The target is a bacterial EthD family reductase, possibly a single domain of the full protein. The site spans a helical surface and the neighboring strands, and the binder is a nanobody.

Target sequence: SGAEPTIVLNVLYNEPSDPDAFERYYAETHLPLVDKIAGISRAVLTKGLPGPDGSKPPFYRTAQIFFADAAQMAASMGSPEGAAA

Starting nanobody: QVQLVESGGGPVEAGGSLRLSCAASGRTSSIELLAWFRQAPGKEREFLSVLTVEGNSTSIADSVKGRFTMSRDPAKITVYLQMNGLKPEDTAVYYCAATKFEVEDAPDSEKYYFDWGQGTQVTVSS

This is the structural model for those sequences.
């Protein structure tokens, strides 16, 4: 039936020492691996913006990975595809 | 997996119109964004338009604004690119692309799209 309880895996990335290298890894390696994980209902990718005074955001990037329930999250993240990501 | 198939390309005279279609099949319920890109000979691939499946909202690149319109069949995951006032510089292979990721920073960047059609050729003669 409905997936009213939703489990969210929050992924938080600190500022990398080389943002260009991180972005290449993220788009070319990490995201293709995440894309192969079955059972993810939604994935939201954000990039932190500087504050109004130019200050750095608390996290460089975040991702919210949604699953229908805890059993689905365990199955997805425990799969070969989940382990690779 | 998601399979995308473009159709509707072909030769057209300058000033003419074409309507491209992209039919999605497979695990379409996970698609968050559908987009059109094109690649002209000798050029890098160019973003044209993106549609958010959830909100059914669209965005279009400034270079084609007013001439191209993206839309979706409300009953299924089929998107269209209506191209009016075609010019020789619109000659390119047109691609449909999809991603399951809600990309908030750069939804126009091709690197976030992991499902791609084979492309359909549009050739605009003068």
């Amino acid at each position: 039936s409905g997936a009213e309880p939703t489990i969210v895996l929050n992924v938080l990335y600190n500022e990398p020492s080389d943002p260009d290298a991180f972005e290449r890894y993220y788009a070319e390696t990490h995201l293709p691996l995440v894309d192969k994980i079955a059972g993810i209902s939604r994935a939201v990718l954000t990039k932190g913006l500087p504050g109004p005074d130019g200050s750095k955001p608390p996290f460089y990037r975040t991702a919210q990975i949604f699953f229908a329930d805890a059993a689905q999250m365990a199955a997805s993240m425990g799969s070969p595809e989940g382990a690779a990501a | 997996q998601v399979q995308l198939v473009e159709s509707g390309g072909g030769p057209v005279e300058a000033g003419g119109s074409l309507r491209l279609s992209c039919a999605a099949s497979g695990r379409t319920s996970s698609i968050e964004l559908l987009a059109w890109f094109r690649q002209a000979p000798g050029k890098e691939r160019e973003f044209l338009s993106v549609l958010t499946v959830e909100g059914n909202s669209t965005s279009i690149a400034d270079s084609v604004k007013g001439r191209f319109t993206m839309s979706r069949d409300p009953a299924k995951i089929t998107v269209y690119l209506q191209m009016n006032g075609l010019k020789p510089e619109d000659t390119a292979v047109y691609y449909c692309a999809a991603t399951k990721f809600e990309v908030e920073d750069a939804p126009d960047s091709e690197k976030y799209y992991f499902d791609w059609g084979q492309g359909t050729q549009v050739t605009v003669s003068s």

Residues are numbered sequentially along each chain, with no antibody scheme. The nanobody's CDR3 lies against the target helix carrying Leu31, Val34 and Asp35, and runs along the target strand from Arg42 to Lys47. All structures are computed, and each change in binding reflects how a prediction rates that mutant's interface, not a measurement. Every mutant is built on and compared with the parent, the best design up to that point.

## Mutant 1

Phe101Trp, in CDR3, is strongly disfavored by the calculation. Phe101 sits between helix and strand, against the target's Leu31, Val34, Asp35, Ala43 and Leu45. With tryptophan, the complex cannot be modelled reliably. The larger ring may overfill this mostly nonpolar pocket.

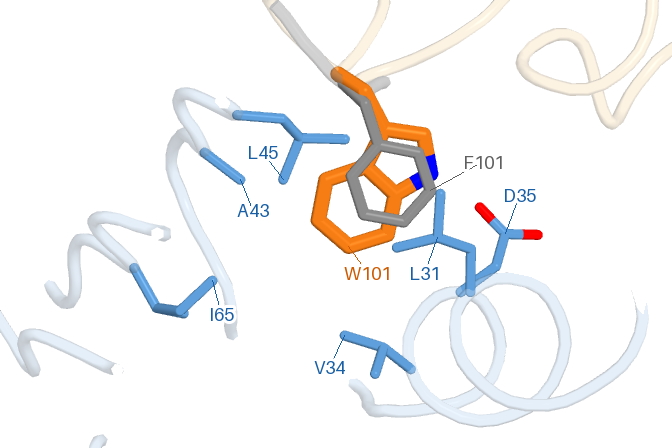
Phe101Trp beside target Leu31, Val34, Ala43 and Leu45, with the old side chain gray, the new one orange and target residues blue. Throughout, dashed lines are the polar contacts of just the one model drawn; some don't hold up in repeat predictions, and the text doesn't count them.

## Mutant 2

Asp105Phe underperforms in silico. This CDR3 aspartate rests on the target's Lys47 and forms a salt bridge with its Arg61. Phenylalanine keeps Lys47 and reaches Leu49 but loses the bridge, which suggests that charge is worth more than nonpolar bulk in this basic corner.

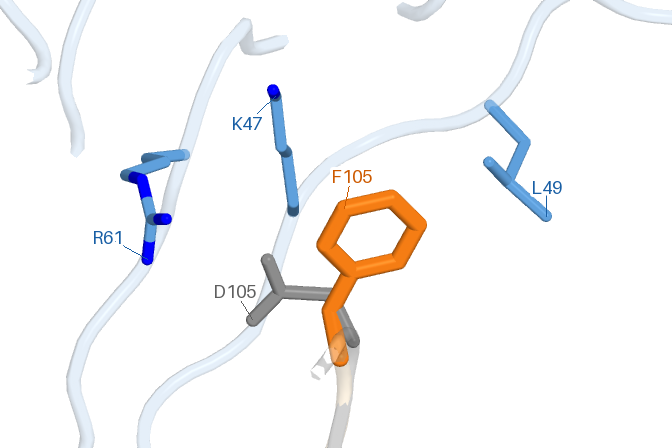
Asp105Phe with target Lys47, Leu49 and Arg61.

## Mutant 3

Lys100Met is expected to help. The CDR3 lysine lies against target Asp35 and hydrogen-bonds to its backbone. Methionine gives up that bond, stays against Asp35 and adds contact with target Ile40. Covering this nonpolar loop residue probably accounts for the gain. The mutant becomes the parent.

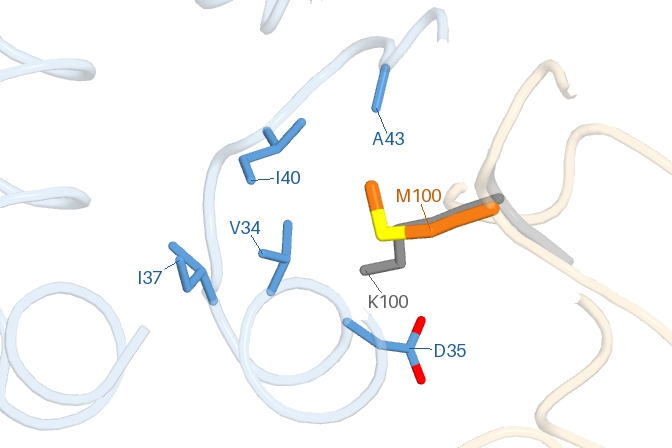
Lys100Met with target Asp35 and Ile40.

## Mutant 4

With Arg27Tyr in CDR1 and Phe114Pro in CDR3, the design underperforms in silico. Arg27 only grazes the target's Asp35 and Ala38, and tyrosine makes no lasting contact. Phe114 covers target Leu31 and Pro32, whereas proline meets Pro32 and Asp35.

Elsewhere, binder Met100 and Phe101 lose Asp35, and binder Lys111 pairs with target Glu23 while nearing the like-charged Lys47. Uncovering Leu31 is a plausible cost, though the replacements are not separated.

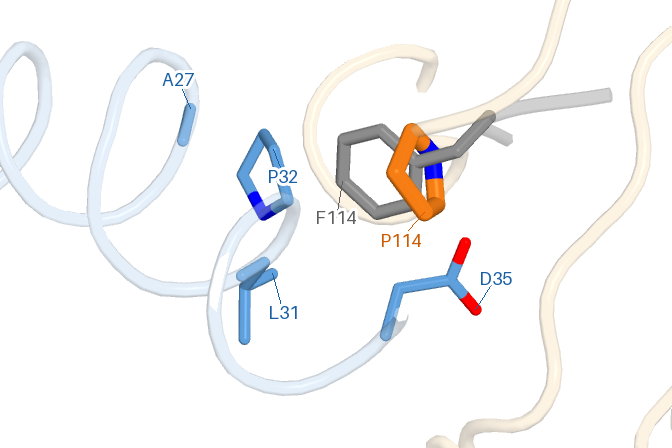
Phe114Pro with target Leu31, Pro32 and Asp35.

## Mutant 5

The calculation strongly disfavors the CDR3 combination of Glu102Ala, Tyr112Met and Asp115Leu. Alanine retains the backbone hydrogen bonds that Glu102 makes to target Ala43 and Leu45, but not its salt bridge to Arg42. Methionine still touches target Leu31 but lacks the tyrosine's hydrogen bond to Arg61. Leucine removes a negative charge from beside target Asp35 and makes no stable contact.

New salt bridges, from binder Glu32 to target Arg42 and binder Lys111 to target Glu28, do not rescue the design. Losing the original partners of both arginines is a likely cause.

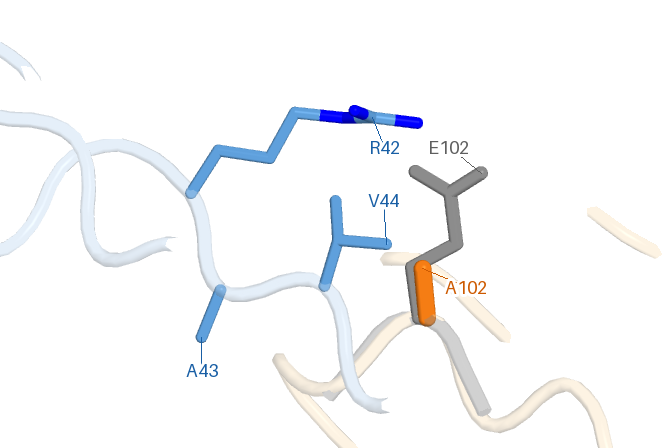
Glu102Ala with target Arg42, Ala43 and Val44.

## Mutant 6

Val103Phe is expected to hurt. The CDR3 valine just brushes target Leu45, and phenylalanine packs against it. However, binder Met100, Glu104 and Asp105 lose their packing on target Asp35, Leu45 and Lys47, respectively. The ring seems to make its contact by unsettling the surrounding loop.

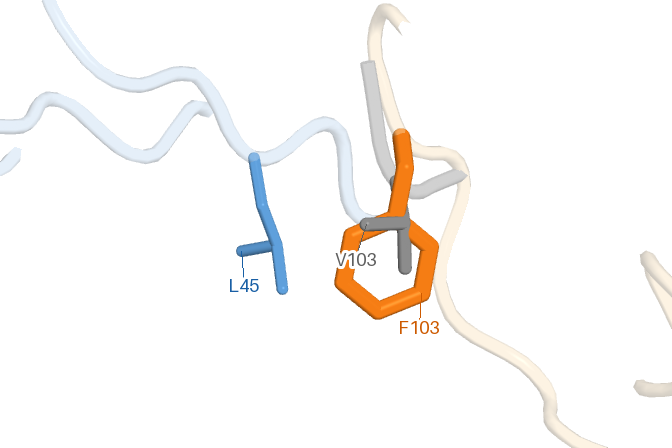
Val103Phe with target Leu45.

## Mutant 7

Together, Arg27Pro and Asp115Gly are disfavored by the calculation. The binder loses Arg27's faint touch on target Asp35 and Ala38, along with the presumably repulsive approach of Asp115 to Asp35. These contacts explain little. Proline restricts a backbone and glycine loosens it, so loop shape may be involved.

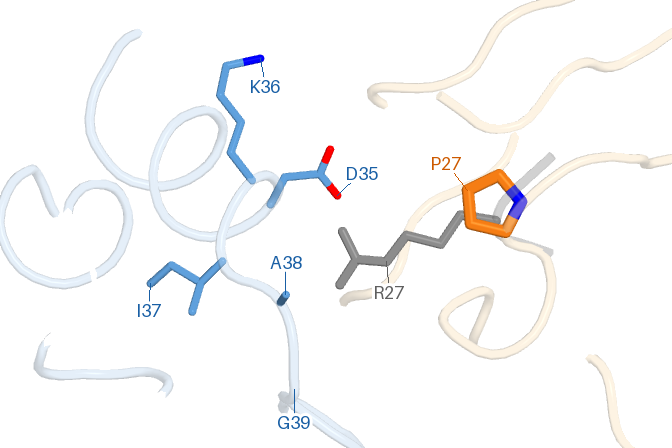
Arg27Pro with the target stretch from Asp35 to Gly39.

## Mutant 8

Glu54Arg in CDR2, paired with Glu104Val in CDR3, outperforms the parent in silico. Glu54 has no steady partner, while arginine lies against target Arg42 despite their shared charge. Val104 preserves the glutamate's backbone hydrogen bond to target Leu45 and its packing on Leu45 and Thr46.

Arginines can stack through their flat ends, and valine's branching suits an extended backbone, so either replacement could contribute. Both are carried forward.

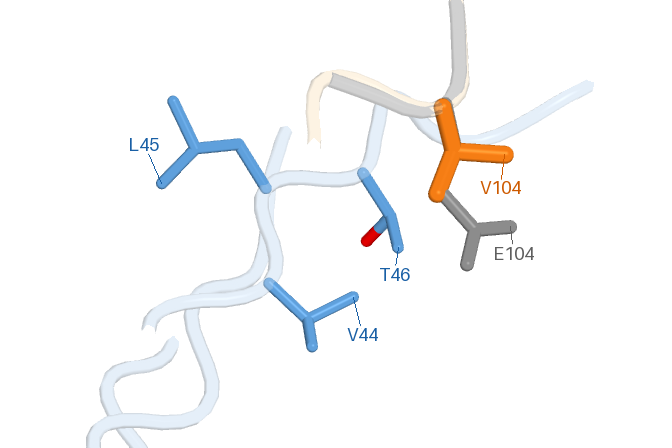
Glu104Val with target Val44, Leu45 and Thr46.

## Mutant 9

Phe101Trp with Asp105Tyr is expected to hurt substantially. Here tryptophan is modelled in the pocket, reaching target Ile65 but losing Asp35. Tyr105 trades the salt bridge to target Arg61 for contact with Leu49, as phenylalanine does. Binder Lys111 also pairs with target Glu23 and approaches the like-charged Arg61. The result agrees with mutants 1 and 2: reaching additional residues need not mean a better fit.

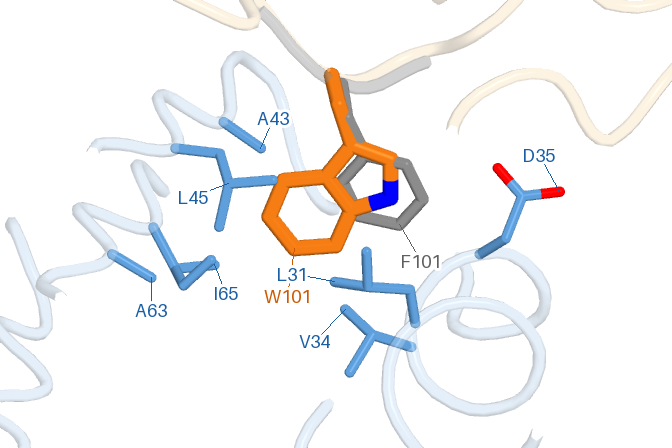
Phe101Trp with target Leu31, Val34, Asp35, Leu45 and Ile65.

## Mutant 10

A mutant carrying Phe101Leu, Tyr112Ile and Phe114Gln underperforms badly in silico. In the parent, these aromatic residues all touch target Leu31, and Tyr112 also bonds to Arg61. Without them, no dependable binding arrangement emerges. The aromatic cluster appears important, although the individual shares are unknown.

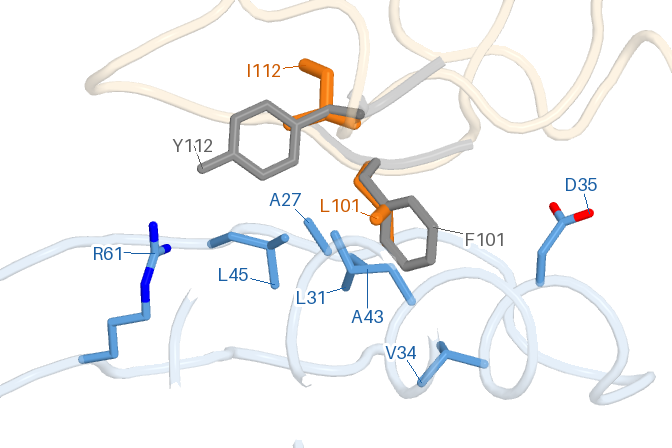
Phe101Leu and Tyr112Ile with target Leu31, Leu45 and Arg61.

## Mutant 11

Gly55Thr and Lys111Arg leave the predicted binding essentially unchanged. Position 55, in CDR2, stays clear of the target with either residue. In CDR3, Arg111 rests on target Ala27 as lysine does, consistent with one long, basic side chain standing in for another. Neither replacement is kept.

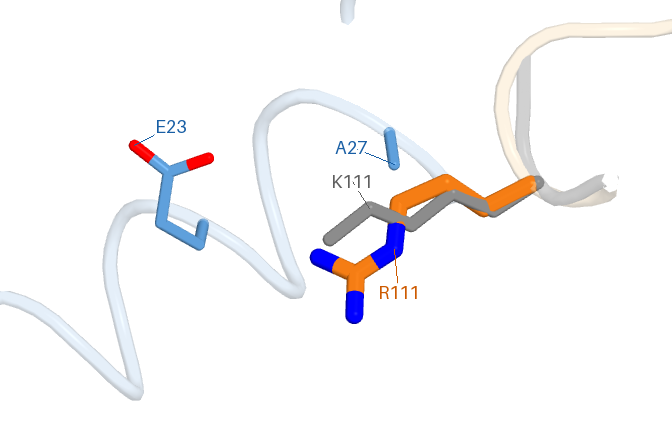
Lys111Arg with target Glu23 and Ala27.

## Mutant 12

Combining Phe101Arg with Phe114Leu is heavily disfavored by the calculation. Both phenylalanines help cover target Leu31, and the mutant yields no trustworthy model of the complex. Burying a charge in the nonpolar pocket would probably be costly, but the smaller side chain at 114 may also contribute.

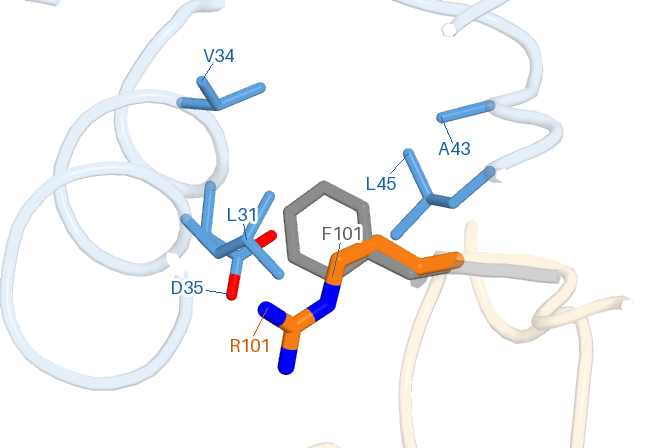
Phe101Arg with target Leu31, Val34, Asp35, Ala43 and Leu45.

## Mutant 13

Gly55Thr with Met100Arg performs about like the parent in silico. Thr55 again stays off the target. Arg100 keeps methionine's packing on target Asp35 and Ile40, hydrogen-bonds to their backbones and forms a salt bridge with Asp35.

The polar bonds may only repay the cost of taking a charge out of water. Methionine and arginine both reach Ile40, unlike the original lysine, so that contact may be what counts. The parent keeps Met100.

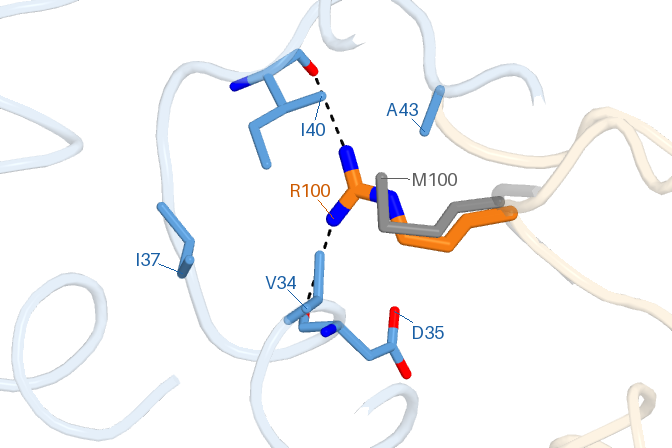
Met100Arg with target Asp35 and Ile40.

## Mutant 14

Glu32Gly and Leu34Met in CDR1, together with Val53Thr in CDR2, are favored by the calculation. Binder Glu32 only skims target Arg42, and none of the new residues steadily touches the target.

The gains appear elsewhere: binder Arg54 hydrogen-bonds to the backbone of target Ser41, Glu102 packs against target Arg42, and Tyr112 reaches target Ala27. The replacements may let the loops settle more closely, but none can be credited alone. All pass into the new parent.

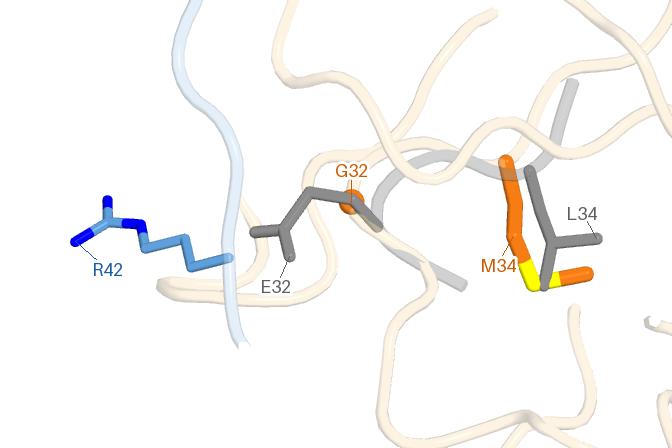
Glu32Gly and Leu34Met with target Arg42.

## Mutant 15

Glu102Asp plus Phe114Met is expected to hurt. Aspartate keeps the backbone bonds to target Ala43 and Leu45 but loses both the salt bridge and the packing with Arg42, apparently being too short despite its charge. Met114 retains target Leu31 and Pro32 and adds Asp35, while binder Tyr112 loses target Ala27. The broken bridge echoes mutant 5, although neither mutant isolates it.

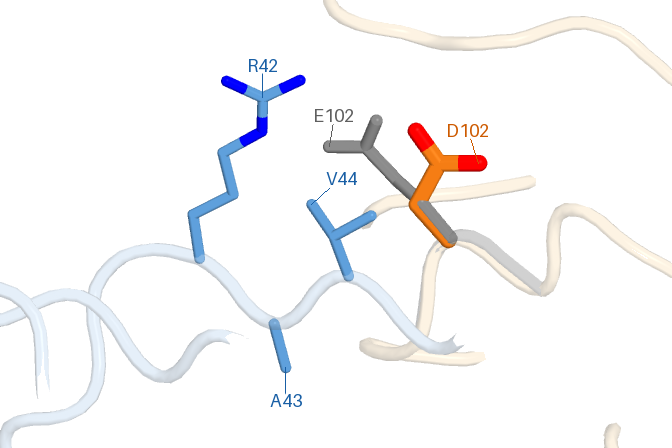
Glu102Asp with target Arg42, Ala43 and Val44.

## Mutant 16

Phe101Val falls far below the parent in silico. Valine makes only marginal contact with target Leu31, Ala43 and Leu45, and loses Val34 and Asp35. Binder Phe114 gains Asp35 without making up the difference. Set beside the tryptophan result, this suggests that the pocket needs a particular size and shape as well as nonpolar character.

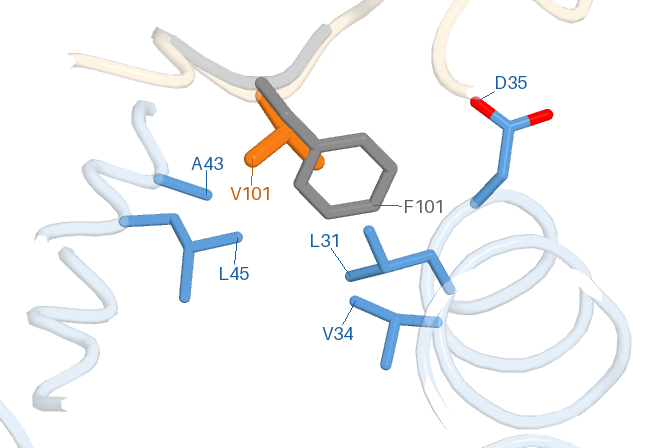
Phe101Val with target Leu31, Val34, Asp35, Ala43 and Leu45.

## The resulting design

Mutant 14 is the best design overall. It carries Glu32Gly, Leu34Met, Val53Thr, Glu54Arg, Lys100Met and Glu104Val. It far outperforms the starting nanobody in silico, and its interface is predicted with confidence.

Final sequence: QVQLVESGGGPVEAGGSLRLSCAASGRTSSIGLMAWFRQAPGKEREFLSVLTTRGNSTSIADSVKGRFTMSRDPAKITVYLQMNGLKPEDTAVYYCAATMFEVVDAPDSEKYYFDWGQGTQVTVSS

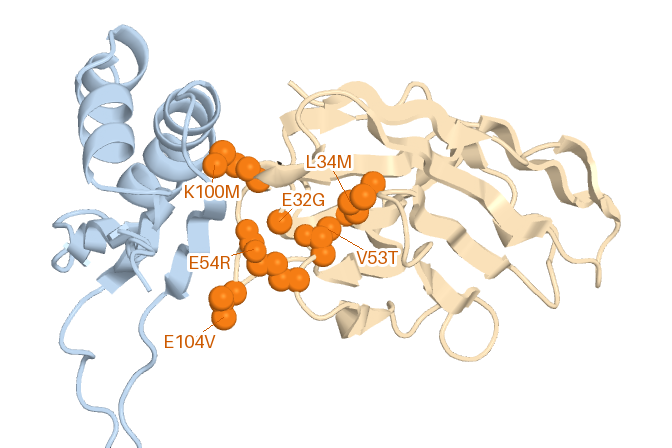
The whole final complex, with the target pale blue, the binder pale orange and side chains that differ from the start as orange spheres.

## What this target wants

The predictions favor phenylalanine at binder position 101, filling the pocket formed by target Leu31, Val34, Ala43 and Leu45. Binder Tyr112 and Phe114 complete the cover over Leu31, though they are only replaced in combinations. At binder position 100, a long side chain that reaches target Ile40 is preferred, with methionine and arginine apparently comparable.

Along the target strand, the favored designs keep backbone hydrogen bonds from binder positions 102 and 104. They also give the target's arginines polar partners: Glu102 for Arg42, and Asp105 and Tyr112 for Arg61. Binder Arg54 and Val104 help as a pair, and the group of replacements at binder 32, 34 and 53 seems to help indirectly.

The calculations argue against larger, smaller or charged side chains at binder position 101, aromatic bulk at 103 or 105, and, less directly, shortening Glu102. New contacts that come at the expense of the pocket fit or the existing salt bridges are not expected to pay off.